# Substitutions in a nanobody directed against a DUF1488 protein

The target was a bacterial DUF1488 domain-containing protein.

Target sequence: MTTRGFHRTLRGYHDGYRFVLTITSSDHDVFSYTAAVDGTEVELRPEGLIRSKSDAMQLGMAAVERHVAGLASRR

Starting nanobody: DVQLQASGGGSVQAGGSLRLSCVASQNISSFVIMGWYRQVPGSQRERVALIFGDEGFQAGSVEGRFTISRDNAKNSIYLQMNNLKPEDSAVYYCRAMGQRSYWGQGTQVTVSS

Predicted starting complex, target first:
Amino acid sequence: MTTRGFHRTLRGYHDGYRFVLTITSSDHDVFSYTAAVDGTEVELRPEGLIRSKSDAMQLGMAAVERHVAGLASRR
Amino acid sequence: DVQLQASGGGSVQAGGSLRLSCVASQNISSFVIMGWYRQVPGSQRERVALIFGDEGFQAGSVEGRFTISRDNAKNSIYLQMNNLKPEDSAVYYCRAMGQRSYWGQGTQVTVSS
């Protein structure tokens, strides 16, 4: 049985910065993600189709980590 | 400060299984996000799995073979590794992410064909 739609919002801290990562899919076929750190949207790296929630999660966390690393280096 | 102790590594034949453990020196319930990473000499650490609360997310290269889990009562996370392949050979590190990021010292996994 196919479940329609997937939506998961994940919240946490990375090196003292609060992040929000949202993963969505309409059919469980193709996934999208967005991320924000302390309310600022994170730059997303262009990718091809994302075929699983785990891949979207890994890409989203990589974007969060990259963004936070940039903030830490500017302090 | 939090200390993380990773264990459970070893040598195993391809197709075998290992279960890694990571025990924290303090209560881990405050770390919503924990994970397992691996590194081969000369490469950057690769994220293998993350756990948010009790929900695990495994990297595509290990999905279906590896499962991350969490037991707050034992201050531990685990990585169940099934159907191991030689390319899984690496030092595996656990990580706790919060106000500060903490790393374990690693445990070696060696898979021979």

All structures and binding outcomes reported here were computed, and none rests on an experimental measurement.

## CDR2 and the target helix

The first step put alanine in place of Gly56 and proline in place of Gln58, both in the binder's CDR2 (numbered sequentially along the chain). The starting nanobody could not be placed reliably on the target, so neither original residue had assignable contacts. The modelled interface improved, and this variant became the baseline, the design on which further substitutions were made. Ala56 grazed target Ser54, while Pro58 lay at the edge of target Ser54 and Gln58. Both substitutions restrict backbone freedom and may have steadied the loop, although their contributions could not be separated.

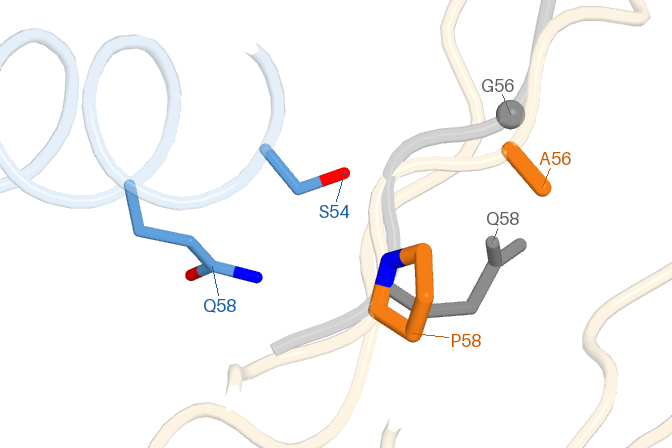
Alanine in place of Gly56 and proline in place of Gln58, with old side chains in gray, new ones in orange, and target Ser54 and Gln58 in blue. Dashes in these pictures mark polar contacts in a single prediction; the discussion ignores those that don't recur across predictions.

Lysine was next tried in place of Leu50, a CDR2 residue that rested against Met57 and Met61 of the target helix. The result was a predicted loss, and leucine stayed. Lys50 formed a salt bridge with target Glu65 in a shifted pose. Some new packing appeared, but binder Arg47 lost its own bridge to Glu65, and binder Glu55 its bridge to target Arg8. A charged side chain was probably a poor match for the two methionines.

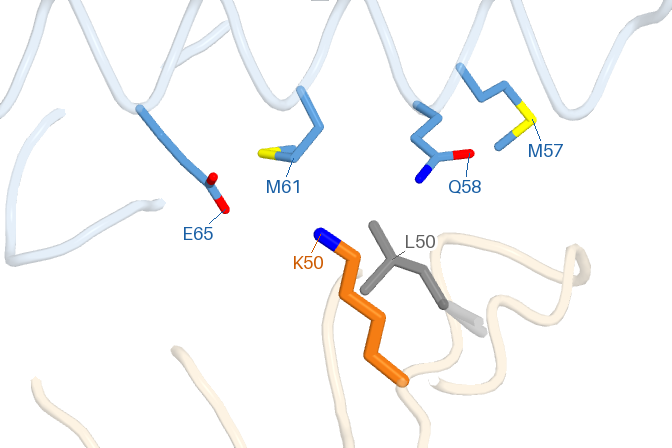
Lysine in place of Leu50, with target Met57, Gln58, Met61 and Glu65.

## The target loop and the hydrophobic patch

In CDR3, arginine was introduced in place of Ser101, which had been hydrogen-bonded to Asp15 in a target loop. The modelled interface deteriorated, leaving the baseline as it was. No reliable pose emerged. Although arginine complements aspartate in charge, it may have been too long for the space serine occupied.

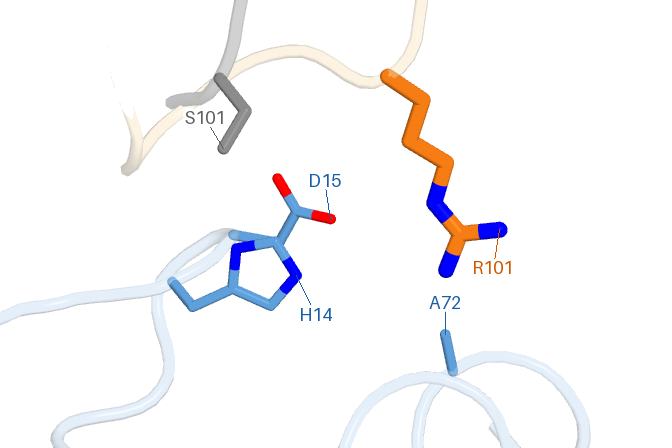
Arginine in place of Ser101, overlaid on the earlier pose, with target His14, Asp15 and Ala72.

The following step combined alanine in place of Ile33, in CDR1, with lysine in place of Leu50. Ile33 had contacted target Phe19 and Met61, and Leu50 target Met57 and Met61. A large predicted loss ruled the pair out, and the nanobody no longer had a well-defined position. Since Lys50 alone had cost less, shortening residue 33 probably compounded the disruption of hydrophobic packing.

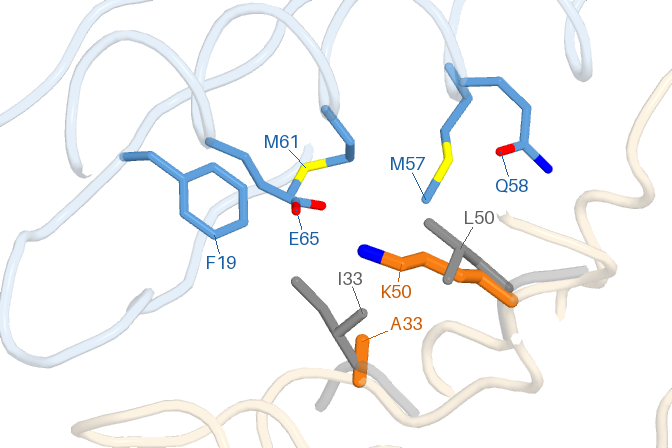
Alanine in place of Ile33 and lysine in place of Leu50, overlaid on the earlier pose, with target Phe19, Met57, Gln58, Met61 and Glu65.

## CDR2 between strand and helix

Tryptophan was placed at the position of binder Glu55, which had formed salt bridges with target Arg8 and Lys53. This brought a predicted loss, so glutamate was retained. The indole lay against target Arg8 and Leu10, but that packing apparently could not replace a negative charge between two basic residues.

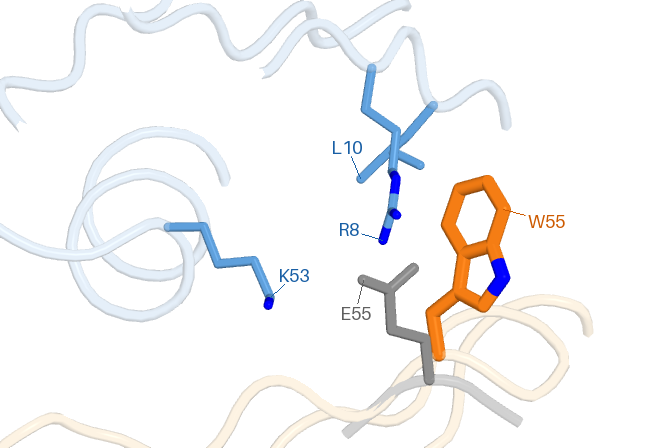
Tryptophan in place of Glu55, with target Arg8, Leu10 and Lys53.

Isoleucine in place of Ala56 was then paired with methionine in place of Phe57. Ala56 had only brushed target Ser54, whereas Phe57 had packed against target Lys53, Ser54 and Met57 and made a backbone hydrogen bond to target Gln58. The modelled interface deteriorated, and neither substitution was kept. The variant lacked a dependable pose. Removal of the aromatic ring was a plausible cause, though the branched residue at 56 might also have contributed.

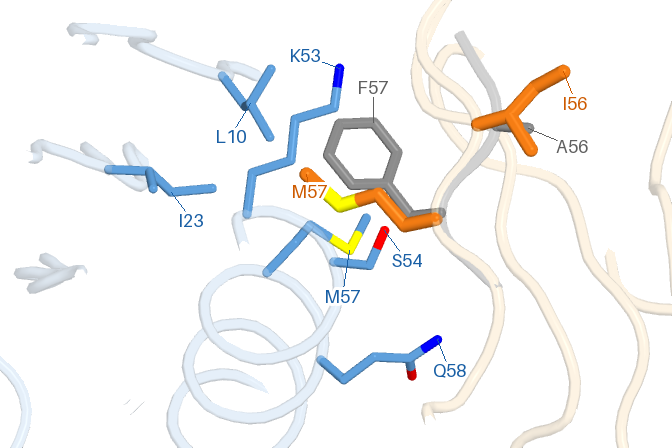
Isoleucine in place of Ala56 and methionine in place of Phe57, overlaid on the earlier pose, with target Leu10, Ile23, Lys53, Ser54, Met57 and Gln58.

## CDR3 and CDR1 along the target strand

Asparagine was tested in place of Gly98, a CDR3 residue whose backbone was hydrogen-bonded to the backbones of target Tyr13 and Asp15. A predicted loss followed, and glycine remained. The variant could not be positioned with confidence. Such close backbone pairing may have required the small size of glycine or its unusual range of conformations.

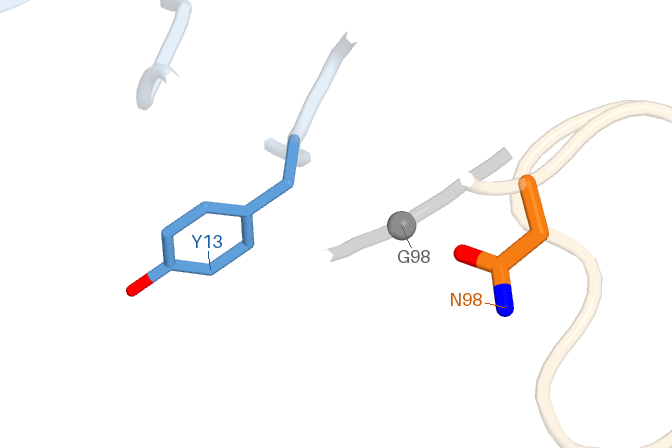
Asparagine in place of Gly98, with target Tyr13.

The next substitution was serine in place of Phe31, a CDR1 residue with no persistent target contact. The modelled interface improved greatly, and Ser31 entered the baseline. The serine itself only skimmed target Arg11. Elsewhere, binder Ile33 gained packing with target Leu10 and Met57, and binder Arg47 a hydrogen bond to the backbone of target Gln58, while binder Phe52 and Met97 gave up some packing. The benefit seemed indirect: removing a bulky ring with no steady partner may have let CDR1 settle differently.

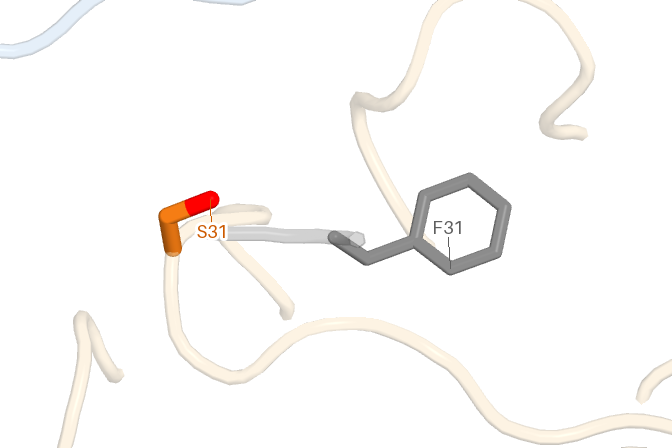
Serine in place of Phe31, with the earlier binder overlaid on the new pose and no target residue near enough to draw.

## Side chains around the hydrophobic patch

Threonine was put in place of Phe57, whose ring still lay against target Lys53, Ser54 and Met57. The predicted loss was large, and the substitution was discarded. No trustworthy pose was obtained, probably because a short, polar side chain could not cover the stretch of helix that the ring had covered.

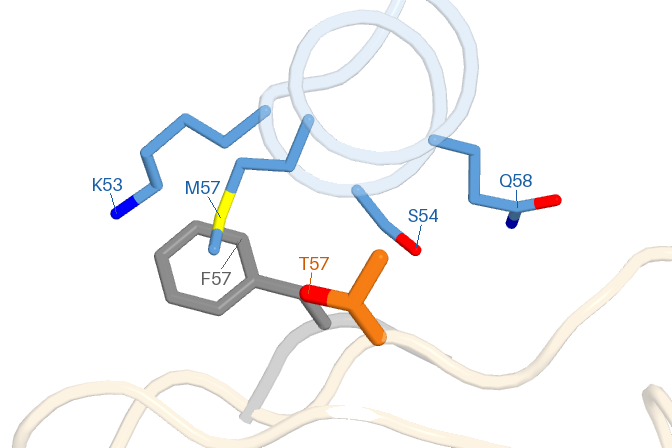
Threonine in place of Phe57, with target Lys53, Ser54, Met57 and Gln58.

Another step joined tyrosine in place of Ile33 with methionine in place of Phe57. Ile33 had touched target Leu10, Phe19 and Met57, and Phe57 its usual site on the helix. The modelled interface deteriorated sharply, and the baseline stood. In a shifted pose, Tyr33 hydrogen-bonded to target His14 and packed against it, Phe19 and Met61. The new methionine retained only the contact with target Met57, and binder Arg47 lost contacts with target Gln58 and Met61. The added contacts apparently did not offset those lost along the helix, but neither substitution could be blamed alone.

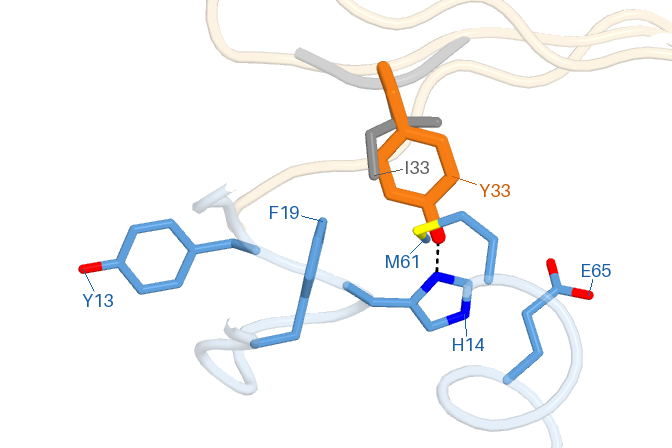
Tyrosine in place of Ile33, with the earlier binder overlaid on the new pose, beside target Tyr13, His14, Phe19, Met61 and Glu65.

Glutamate was then tried in place of Phe52, a CDR2 residue resting on target Leu10. It gave a predicted loss and was not carried forward. Glu52 still touched Leu10 and added a salt bridge and a backbone hydrogen bond to target Arg8. However, binder Ile33, Tyr37 and Arg47 lost contacts with target Leu10, Glu65 and Gln58, respectively. The new ion pair may not have repaid the cost of bringing a charge beside a hydrophobic surface.

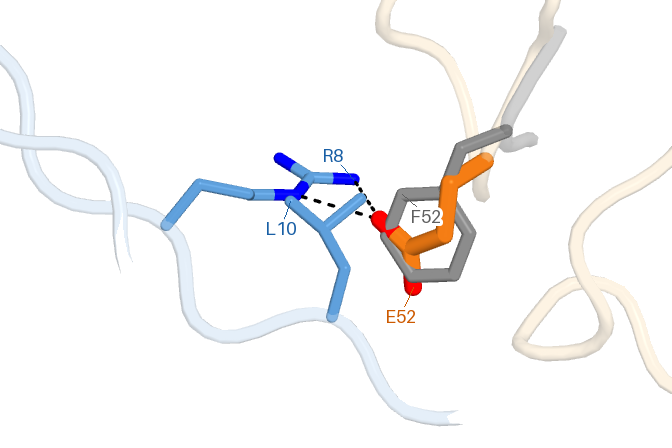
Glutamate in place of Phe52, with target Arg8 and Leu10.

Isoleucine in place of Phe57 again altered the residue that lay on target Lys53, Ser54 and Met57. The modelled interface deteriorated severely, so phenylalanine stayed. As with threonine, no reliable pose was found. Hydrophobicity alone thus seemed insufficient, and the site probably favored the reach and flat face of a ring over a β-branched side chain.

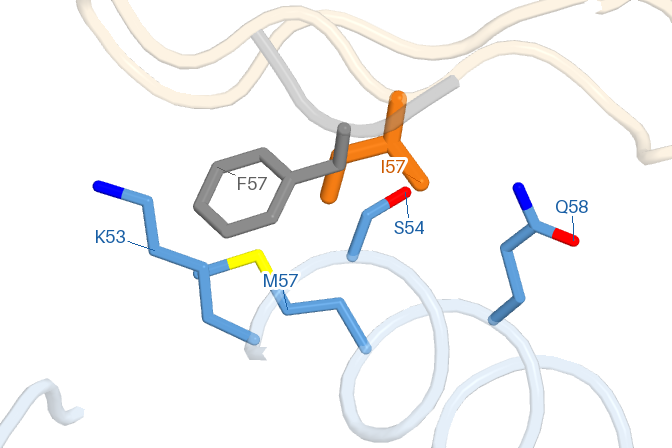
Isoleucine in place of Phe57, with target Lys53, Ser54, Met57 and Gln58.

Leucine in place of Ile33 came together with methionine in place of Ala59, in CDR2. Ile33 had packed against target Leu10, Phe19 and Met57, while Ala59 scarcely reached target Gln58. The pair produced a large predicted loss and was dropped. Leu33 kept Leu10 and Phe19 but not Met57, and Met59 remained marginal. CDR3 gained contacts with target Tyr13, whereas binder Tyr37, Arg47 and Leu50 lost contacts with the helix. A looser fit on the helix was the likely cause, and either substitution could have produced it.

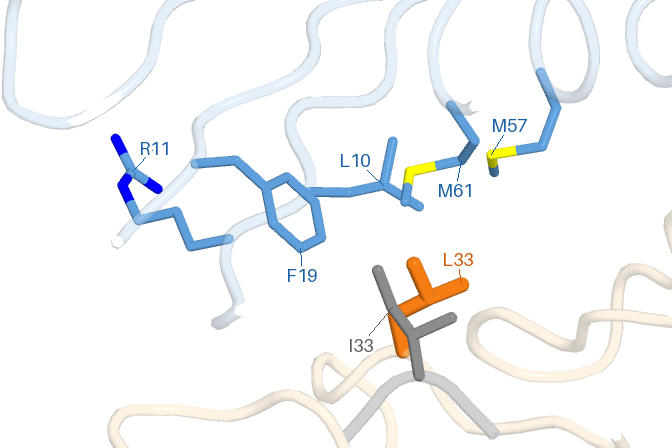
Leucine in place of Ile33, with target Leu10, Arg11, Phe19, Met57 and Met61.

## The CDR1 and CDR2 loops

Aspartate was introduced in place of Pro58, which had made only glancing contact with target Ser54 and Gln58. The modelled interface deteriorated, and proline was retained. Asp58 made a backbone hydrogen bond to target Ser54, and binder Glu63 no longer sat close to the like-charged target Asp55. Yet binder Arg47 and Leu50 lost packing with target Gln58 and Met61, respectively. Proline's value may have lain in shaping the loop.

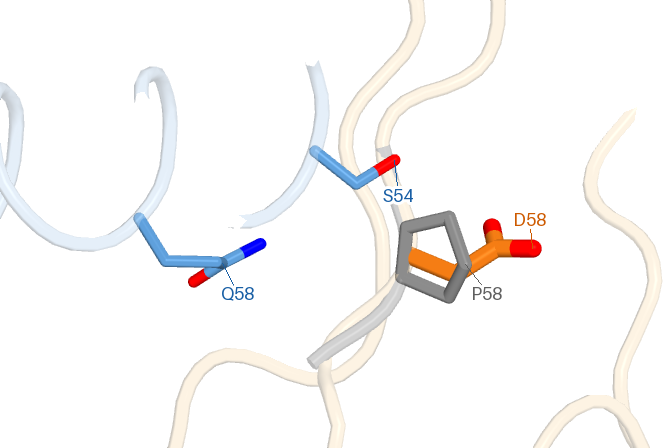
Aspartate in place of Pro58, with target Ser54 and Gln58.

Arginine was next put in place of Ser31, which lay just within reach of target Arg11. The modelled interface was essentially unchanged, and the baseline kept serine. Arg31 touched Arg11 just as lightly. The position apparently accepted both short and long polar residues, so size alone was unlikely to explain the earlier difficulty with phenylalanine.

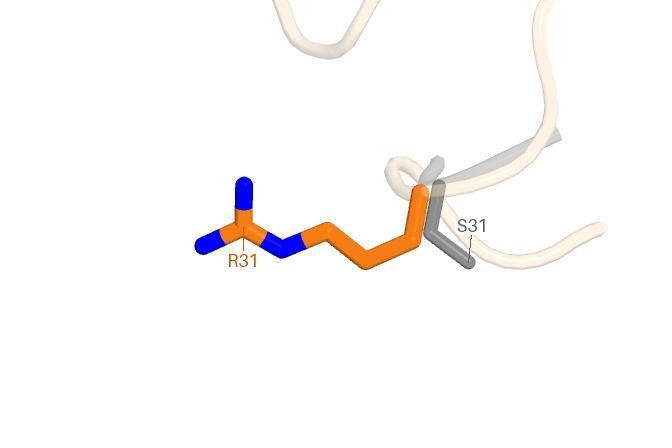
Arginine in place of Ser31, with no target residue near enough to draw.

Proline was tested in place of Ile33, the CDR1 partner of target Leu10, Phe19 and Met57. This yielded a predicted gain, and Pro33 joined the baseline. It packed against target Gly12, while binder Phe52 regained target Phe19 and Met57 and binder Glu55 added packing with target Lys53. Binder Arg47 lost some packing on the helix, and binder Arg95 its salt bridge to target Glu65. The compact ring may have fitted closely over the glycine while leaving room for Phe52 on the hydrophobic patch.

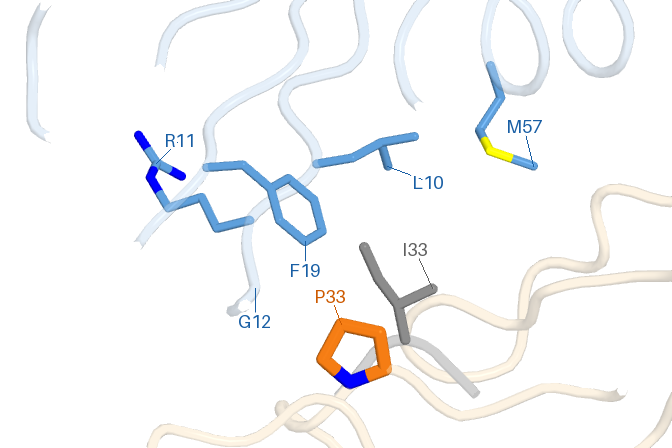
Proline in place of Ile33, with target Leu10, Arg11, Gly12, Phe19 and Met57.

Leucine was put in place of Ala56, which had lightly touched target Lys53 and Ser54. The outcome was a predicted loss, and alanine remained. Leu56 made a backbone hydrogen bond to target Lys53, and binder Arg47 and Glu55 gained contacts. Against this, binder Phe52 lost target Met57, Phe57 lost target Ser54, and Arg95 lost its salt bridge to target Asp15. The larger side chain may have displaced its aromatic neighbors without supplying packing of its own.

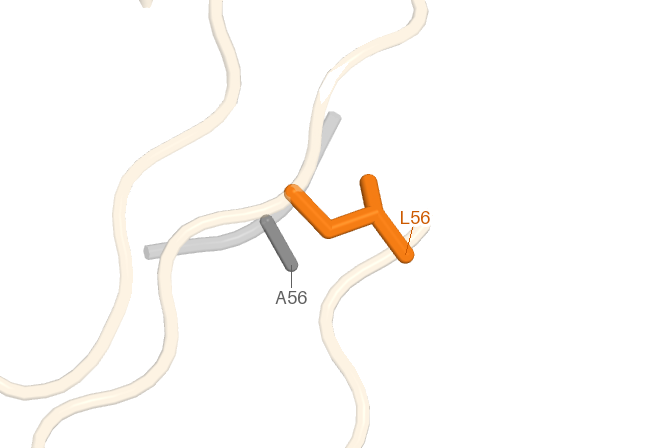
Leucine in place of Ala56, with no target residue near enough to draw.

## The interface as a whole

The best design carried Ser31, Pro33, Ala56 and Pro58. It represented a large predicted gain over the starting nanobody, and its interface was modelled with confidence.

Final nanobody: DVQLQASGGGSVQAGGSLRLSCVASQNISSSVPMGWYRQVPGSQRERVALIFGDEAFPAGSVEGRFTISRDNAKNSIYLQMNNLKPEDSAVYYCRAMGQRSYWGQGTQVTVSS

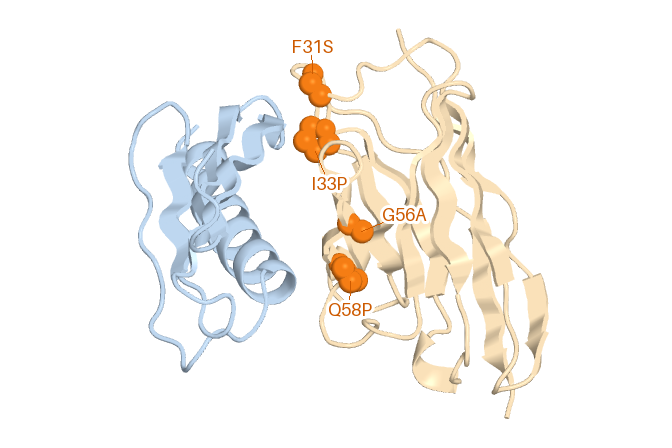
The whole final complex, with the target in pale blue, the binder in pale orange and the side chains that differ from the start as orange spheres.

The predictions favored a binder that covered target Leu10, Phe19 and Met57 with hydrophobic side chains: leucine at 50 and phenylalanine at 52 and, above all, at 57. Complementary charges surrounded this patch, with binder Glu55 meeting target Arg8 and Lys53, framework Arg47 meeting target Glu65, and CDR3 Arg95 meeting target Asp15, although neither binder arginine was varied. Binder Met97 paired its backbone with that of target Tyr13 and packed against target Phe19, while binder Gln99 lay on Tyr13.

Around these contacts, the predictions favored proline at binder positions 33 and 58, alanine at 56, glycine at 98, serine at 101 and a polar residue at 31, several of which probably acted through loop shape. They argued against charge at 50 or 52, loss of the acid at 55 or the ring at 57, phenylalanine at 31, and added bulk at 56, 98 or 101. A new salt bridge or hydrogen bond did not by itself bring a predicted gain when established contacts were lost elsewhere.